# Refining a minibinder against a TPM domain-containing protein

The target was a TPM domain-containing protein from Pseudomonadota.

Target sequence: MNRLTRLFRHLWLDADDAQRAIGKDGLARLETKIGESEYAHTGQLCLCIEAGLPLRYLSRTLWRGEPIEEVLRDRAVTTFGKQRVWDTEDDNGVLIYLSLAEHHLEILADRGLSRHVPQADWQAIVDAAGSHLREGQIEEGLALALAGVHEHLARHFPAPAGSGNQKENRLPDRPILR

Starting binder: MSEFQKKVIEILKEYSDFLASLEKNPEFLETVIEDAFEADSLARVERILEKMKAYYNSKGGSEDGLFIFRSRF

Modelled complex:
């Protein structure tokens, strides 16, 4: 991709474009799925949809020649840290990160969950979601990723009976748009 | 500065090589520092620093503490 084309793509896209790609109803459905999932498991599930990278990240690939994949990884890992997805008793937090400008989906799973789940199962989840995303079916792709992650969280870290009402100490259900 | 905060700084000094490695990613450095000072115990400070170090340096399996799975579409 040409450097100027990449620059203008990221500068042109914003959170309103992320919202339009999914729609307000689609975002509400995804938020509902996250909330329903959190009653079933003890982990954390966070969804972030980023239209374009901020300049401090974009400049690393444009000016310093860093591979965009490494820059997106750093952005996603930083988001994992800032949203406190790491802050679980069983190391069972998961971030689903979507970059619209770079056409990139990442699932970041903490070690407590990923040690129970073969790498091939995770790759199958991202590939199935990616197939829908490639066709412009953003909500459908993200819903598949959420469902796949939910299945593993619920199976390996089921919520104890009567404990599902403690949402005030968990991450917000709302997807992050930026 | 509180006595707790002084002890947090002493622990941060023990991680100086890791923190120096973050100079090219100031947002992540800020996140690490902020999380450390918001912790409610020194044991938790150390847990945070070990986790963030493992997450930032993740290149392999479950031993590194964070797995990243990606699809380009």
């Amino acid at each position: 991709m040409n450097r100027l084309t990449r620059l203008f793509r990221h500068l042109w896209l914003d959170a309103d474009d992320a919202q339009r790609a999914i729609g307000k109803d689609g975002l509400a459905r995804l938020e509902t799925k996250i909330g329903e999932s959190e009653y079933a498991h003890t982990g954390q599930l966070c969804l972030c949809i980023e239209a374009g990278l901020p300049l401090r990240y974009l400049s690393r690939t444009l000016w310093r020649g860093e591979p965009i994949e490494e820059v997106l990884r750093d952005r996603a890992v930083t988001t994992f840290g800032k949203q406190r997805v790491w802050d679980t008793e069983d190391d069972n937090g998961v971030l689903i990160y979507l970059s619209l400008a770079e056409h990139h989906l990442e699932i970041l799973a903490d070690r407590g969950l990923s040690r129970h789940v073969p790498q091939a199962d995770w790759q199958a989840i991202v590939d199935a979601a990616g197939s829908h995303l490639r066709e412009g079916q953003i909500e459908e792709g993200l819903a598949l990723a959420l469902a796949g992650v939910h299945e593993h969280l619920a199976r390996h870290f089921p919520a104890p009976a009567g404990s599902g009402n403690q949402k005030e100490n968990r991450l917000p259900d709302r997807p992050i748009l930026r | 500065m509180s006595e707790f905060q002084k002890k947090v700084i002493e622990i941060l000094k023990e991680y100086s090589d890791f923190l120096a490695s973050l100079e090219k990613n100031p947002e992540f450095l800020e996140t690490v520092i902020e999380d450390a000072f918001e912790a409610d115990s020194l044991a938790r400070v150390e847990r945070i620093l070990e986790k963030m170090k493992a997450y930032y340096n993740s290149k392999g399996g479950s031993e590194d503490g964070l797995f990243i799975f990606r699809s380009r579409f």

Nothing here was measured; every structure and outcome is a prediction.

## The pairing strand and the helices beside it

The first mutant combined T31V and F69I. Binder T31, in helix 2, rested on target G81 and K82, while F69, in the binder's strand, paired with the target's I107 backbone and touched Q119, W122 and V126. Predicted affinity turned out much higher, and both edits were kept. V31 retained the same neighbours, I69 traded target Q119 for Q123, and binder F67 gained target A109 and W122. The smaller isoleucine may have let the strand settle, although valine could share the credit.

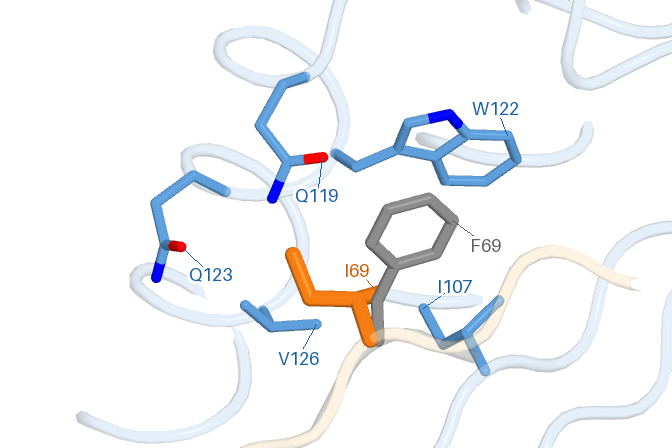
F69I beside target I107, Q119, W122, Q123 and V126, with the old side chain gray, the new one orange and target residues blue. These views use one predicted model apiece and draw its polar contacts as dashes; some don't hold up in repeat predictions, and the text doesn't count them.

Next came E27D, E38I and R70Y. All three original residues formed salt bridges: E27 with target R56, R75 and K82, E38 with target R84, and R70 with target E106. All told, this mutant was predicted to bind far more weakly and was dropped. It had no reliable bound arrangement, but removing two paired charges was a plausible cause.

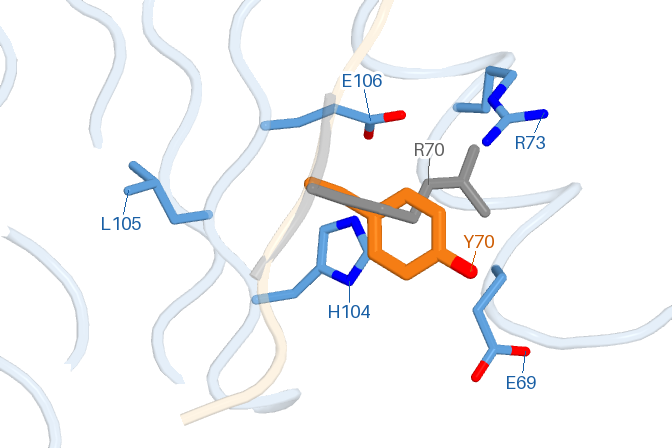
R70Y with target R73, H104 and E106.

Y55E was paired with E63Q. Binder Y55, in helix 3, lay against target F80 and W86 and hydrogen-bonded to D110; the binder's loop residue E63 made a backbone hydrogen bond to target R111. Per the model, the pair probably impaired recognition severely. The binder's placement became uncertain, perhaps because a carboxylate suited the aromatic patch poorly.

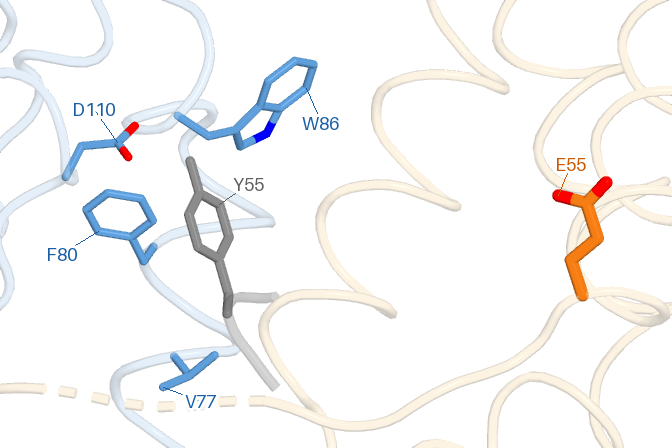
Y55E, overlaid on the earlier design's pose, with target F80, W86 and D110.

Another mutant carried V31S, Y56D and S58I. V31 covered target G81 and K82, Y56 grazed target D74, and the S58 backbone bonded to target R73. With these edits, predicted binding ranked far below the best design so far. S31 and I58 only brushed the target, and D56 found no lasting partner. Serine was possibly too small and polar to replace valine's packing.

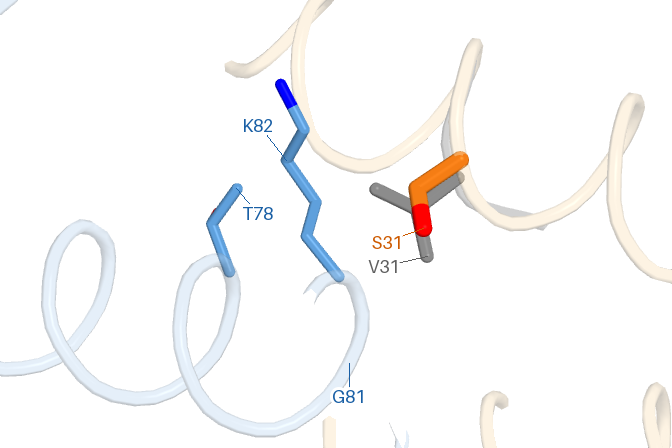
V31S with target T78, G81 and K82.

E63M and R72V changed the loop residue bonded to target R111 and a strand arginine that bridged to target E69 and leaned on H104. In the prediction, they seemed to hurt binding badly. No dependable complex emerged, so blaming the removed salt bridge remained a guess.

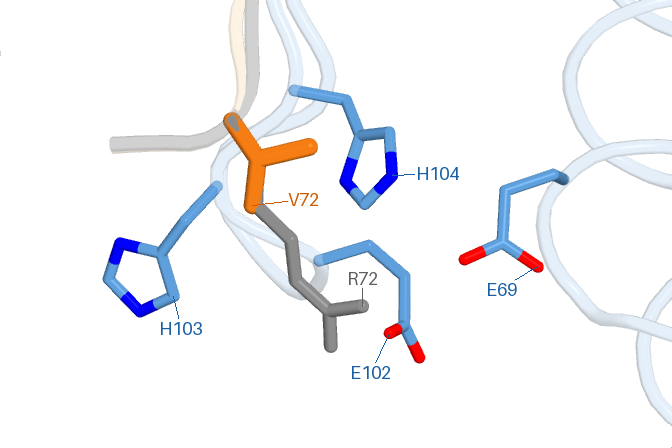
R72V with target E69, H103 and H104.

I69F and S71V both altered the strand, where I69 contacted target W122, Q123 and V126, and S71 paired with target L105 and touched V126. For modelled binding, the combination was very harmful, leaving the docking unresolved. Restoring phenylalanine may have crowded the strand, consistent with the first mutant, but neither edit was tested alone.

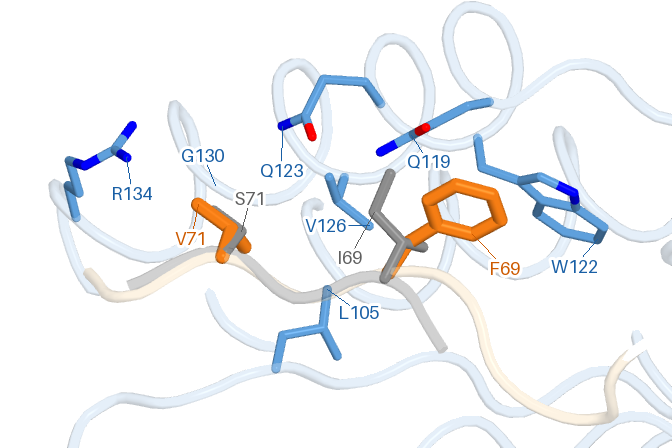
I69F and S71V with target L105, W122, Q123 and V126.

K24R and Y55A replaced a loop lysine that skimmed target R60 and the tyrosine on target F80, W86 and D110. Computed affinity came out much lower. R24 bridged to target E66 but approached the like-charged R64, while binder A55 merely grazed target V77. Uncovering the aromatic patch was a likely cost. The first mutant remained the best design so far.

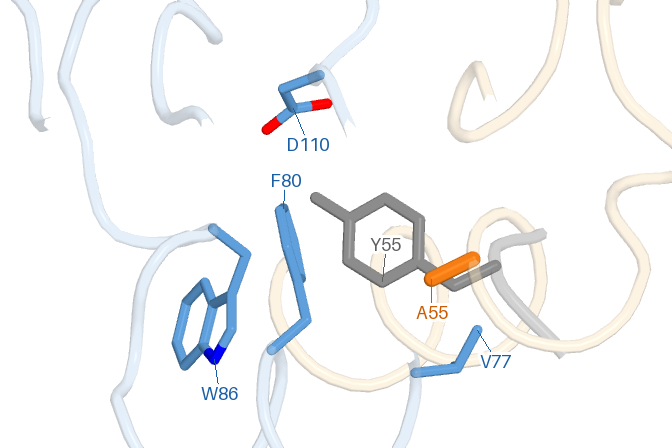
Y55A with target V77, F80, W86 and D110.

## Side chains along the strand and around W86 of the target

G65N and S71R changed a loop glycine lightly touching target D110 and R111, and the serine beside target L105 and V126. Overall, the mutant was predicted to bind more strongly, and both edits were carried forward. N65 made a backbone hydrogen bond with target R111. R71 kept the strand pairing and added a salt bridge to target D127, despite lying near the positive R134. Either new bond could have explained the gain.

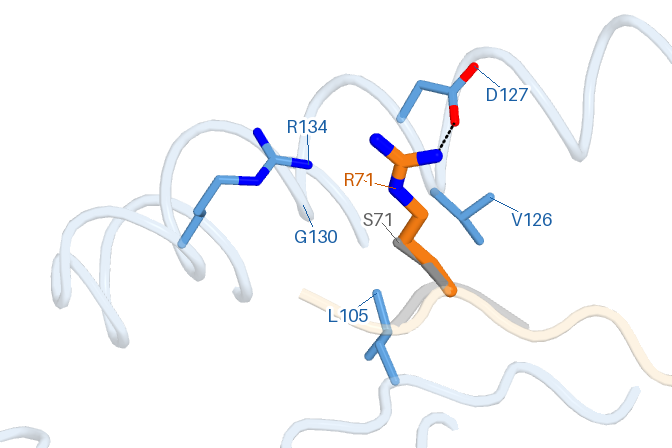
S71R with target L105, V126, D127 and R134.

K59T was combined with I68E. Binder K59 had only slight contact with target R73, whereas I68 packed against target R73 and L108. The model suggested that recognition was greatly impaired, and the pair was discarded. No trustworthy binding mode remained; placing a charge against the target's leucine was probably unfavorable.

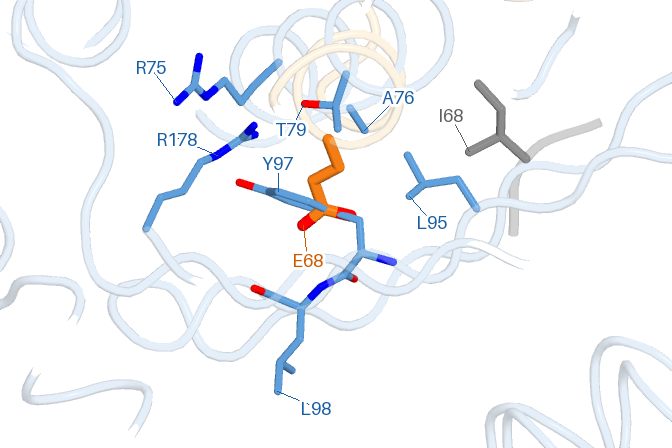
I68E, overlaid on the earlier design's pose, with target R75, A76, T79, L95 and Y97.

E27D, Y55I and R72K followed. E27 bridged to target R56 and R75 and hydrogen-bonded to Y57; Y55 covered target F80, W86 and D110; and R72 rested on target H104. The mutant likely ranked above the best design so far in predicted binding, and replaced it. D27 kept those polar bonds, and K72 still met target H104. I55 retained the aromatic contacts without bonding to target D110, which paired with binder K51 instead. Hydrophobic bulk thus appeared sufficient at position 55, and E27D looked less likely to have caused the second mutant's loss.

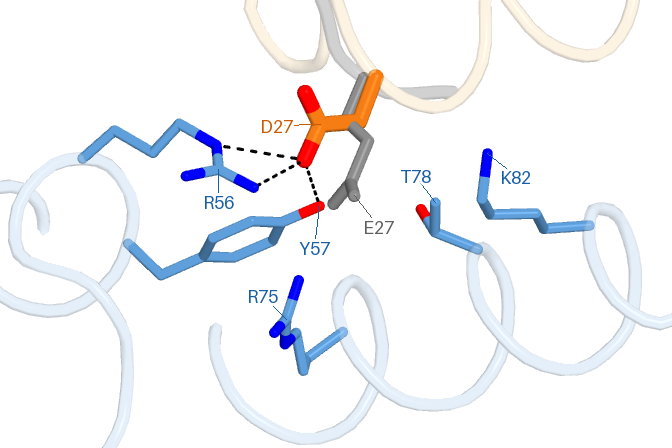
E27D with target R56, Y57 and R75.

D35A and R71I replaced two salt-bridging residues: D35 in helix 2 paired with target R84, and R71 with target D127. The edits seemed to help predicted binding and were retained. A35 lay against target W86, and I71 packed against target L105 and V126 with its backbone bond intact. Nonpolar contact may have been worth more than these bridges, whose charges must partly shed water to pair.

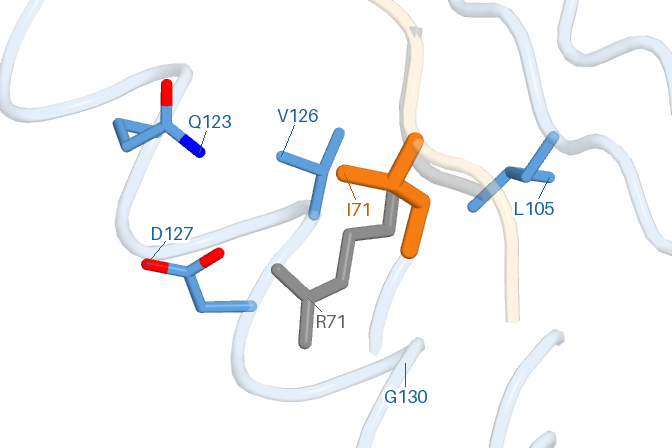
R71I with target L105, V126 and D127.

## The loops and the ends of the strand

K24F and E63Y put aromatic rings into loops, where K24 now bridged to target E66 and E63 just reached target R111. The effect on computed binding was strongly harmful. Neither ring made steady contact, and binder S62 lost its backbone bond to target R111. The mutant had apparently surrendered polar bonds without gaining packing.

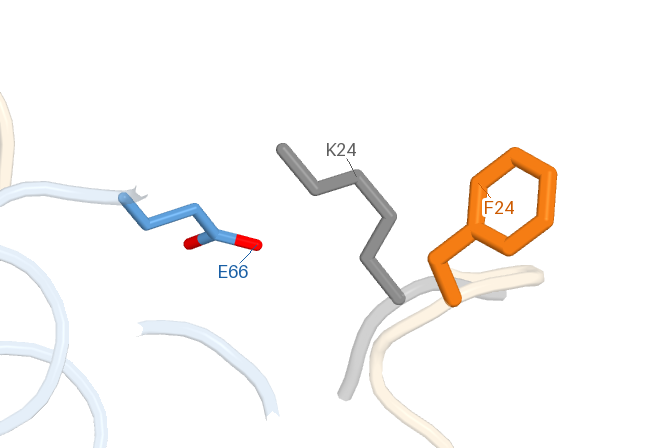
K24F with target E66.

N25H and K72T replaced an asparagine hydrogen-bonded to target T78 and a lysine near the like-charged target R6. Predicted affinity proved far lower, and the binder could not be placed with confidence. Histidine may have fitted the asparagine's site poorly; the contacts offered no clear reason for threonine to hurt.

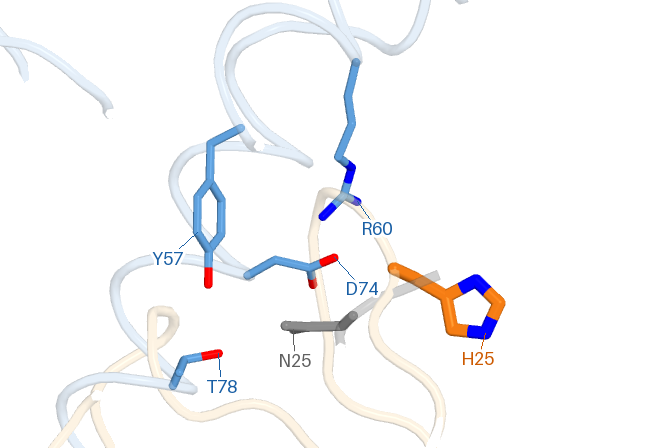
N25H, overlaid on the earlier design's pose, with target Y57, R60, D74 and T78.

N65R and F67N altered the start of the strand. N65 shared a backbone bond with target R111; F67 paired with target A109 and touched S114, Q119 and W122. On balance, the mutant was predicted to bind about as well and was not adopted. R65 only grazed target R111, but N67 kept the pairing and hydrogen-bonded to target Q119. New polar bonds, including two from binder K51 to the target backbone, may have offset the losses.

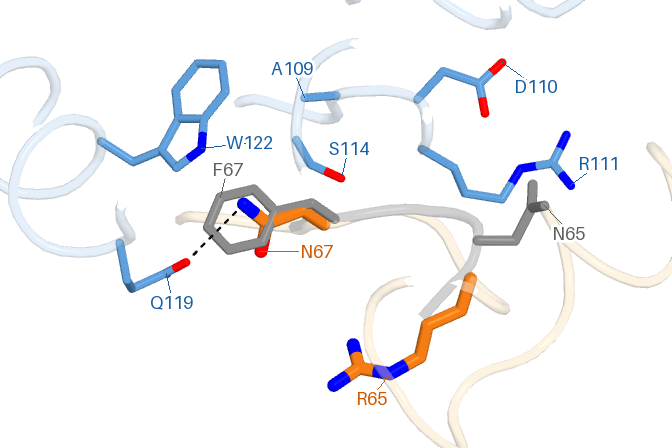
F67N and N65R with target A109, R111, S114, Q119 and W122.

K51Y was joined with F73I. Binder K51 lay on target W86 and bridged to D91 and D110, while the binder's terminal F73 nestled among target L98, H103, H104, L133 and R134. According to the model, recognition probably suffered greatly, and neither edit was kept. Y51 hydrogen-bonded to target D110 but could form no salt bridge, and I73 no longer reached target L98. Lost charge pairing, a less filled pocket or both could have been responsible.

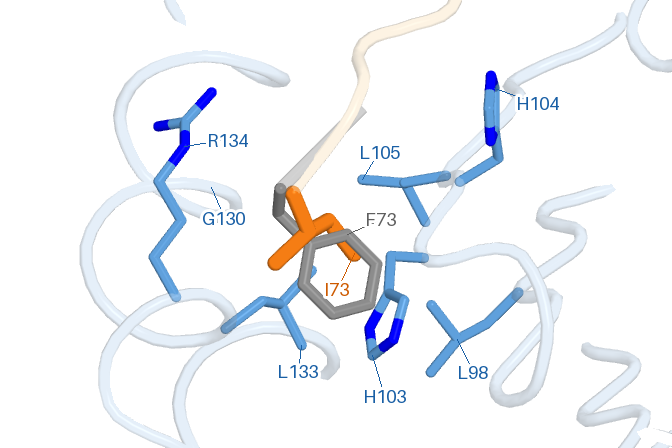
F73I with target L98, H103, H104, L133 and R134.

I55Y and I71R restored earlier residues in place of the isoleucines on target F80 and W86, and on target L105 and V126. In predicted binding, this mutant likely ranked below the best design so far. Y55 regained its bond to target D110 and R71 its bridge to target D127, but packing on target L105 disappeared, as did binder K51's packing on target W86 and bridge to D110. Together, the isoleucines seemed to suit these surfaces better.

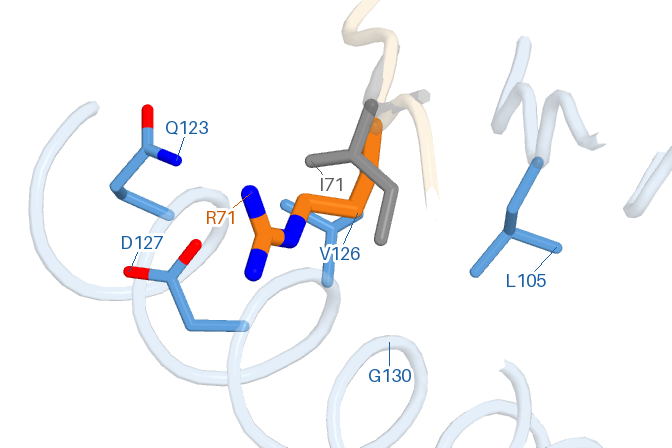
I71R with target L105, V126 and D127.

## What the target wants from a binder

The best design overall carried E27D, T31V, D35A, Y55I, G65N, F69I, S71I and R72K. It was predicted to bind far better than the start, with a confidently modelled interface.

Final binder: MSEFQKKVIEILKEYSDFLASLEKNPDFLEVVIEAAFEADSLARVERILEKMKAIYNSKGGSEDNLFIIRIKF

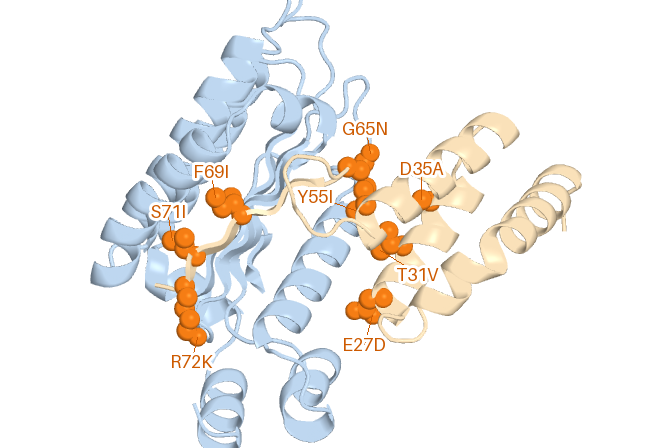
The final complex, with the target pale blue, the binder pale orange and side chains that differ from the start as orange spheres.

The predictions favored backbone pairing of binder positions 65, 67, 69, 71 and 73 with target R111, A109, I107, L105 and H103. Along this stretch they favored isoleucine at 68, 69 and 71 and phenylalanine at 73, while 67 tolerated asparagine. On the helices, they favored nonpolar side chains at 31, 35 and 55 against the target's F80 to W86 surface, an acid at 27 facing target R56 and R75, and lysine at 51 between target D91 and D110.

Because edits always came in groups, these preferences remain inferences. The predictions argued against acids at binder positions 55 and 68, alanine at 55, serine at 31, phenylalanine at 69, uncharged replacements at 72, and aromatic loop residues with nothing to pack against.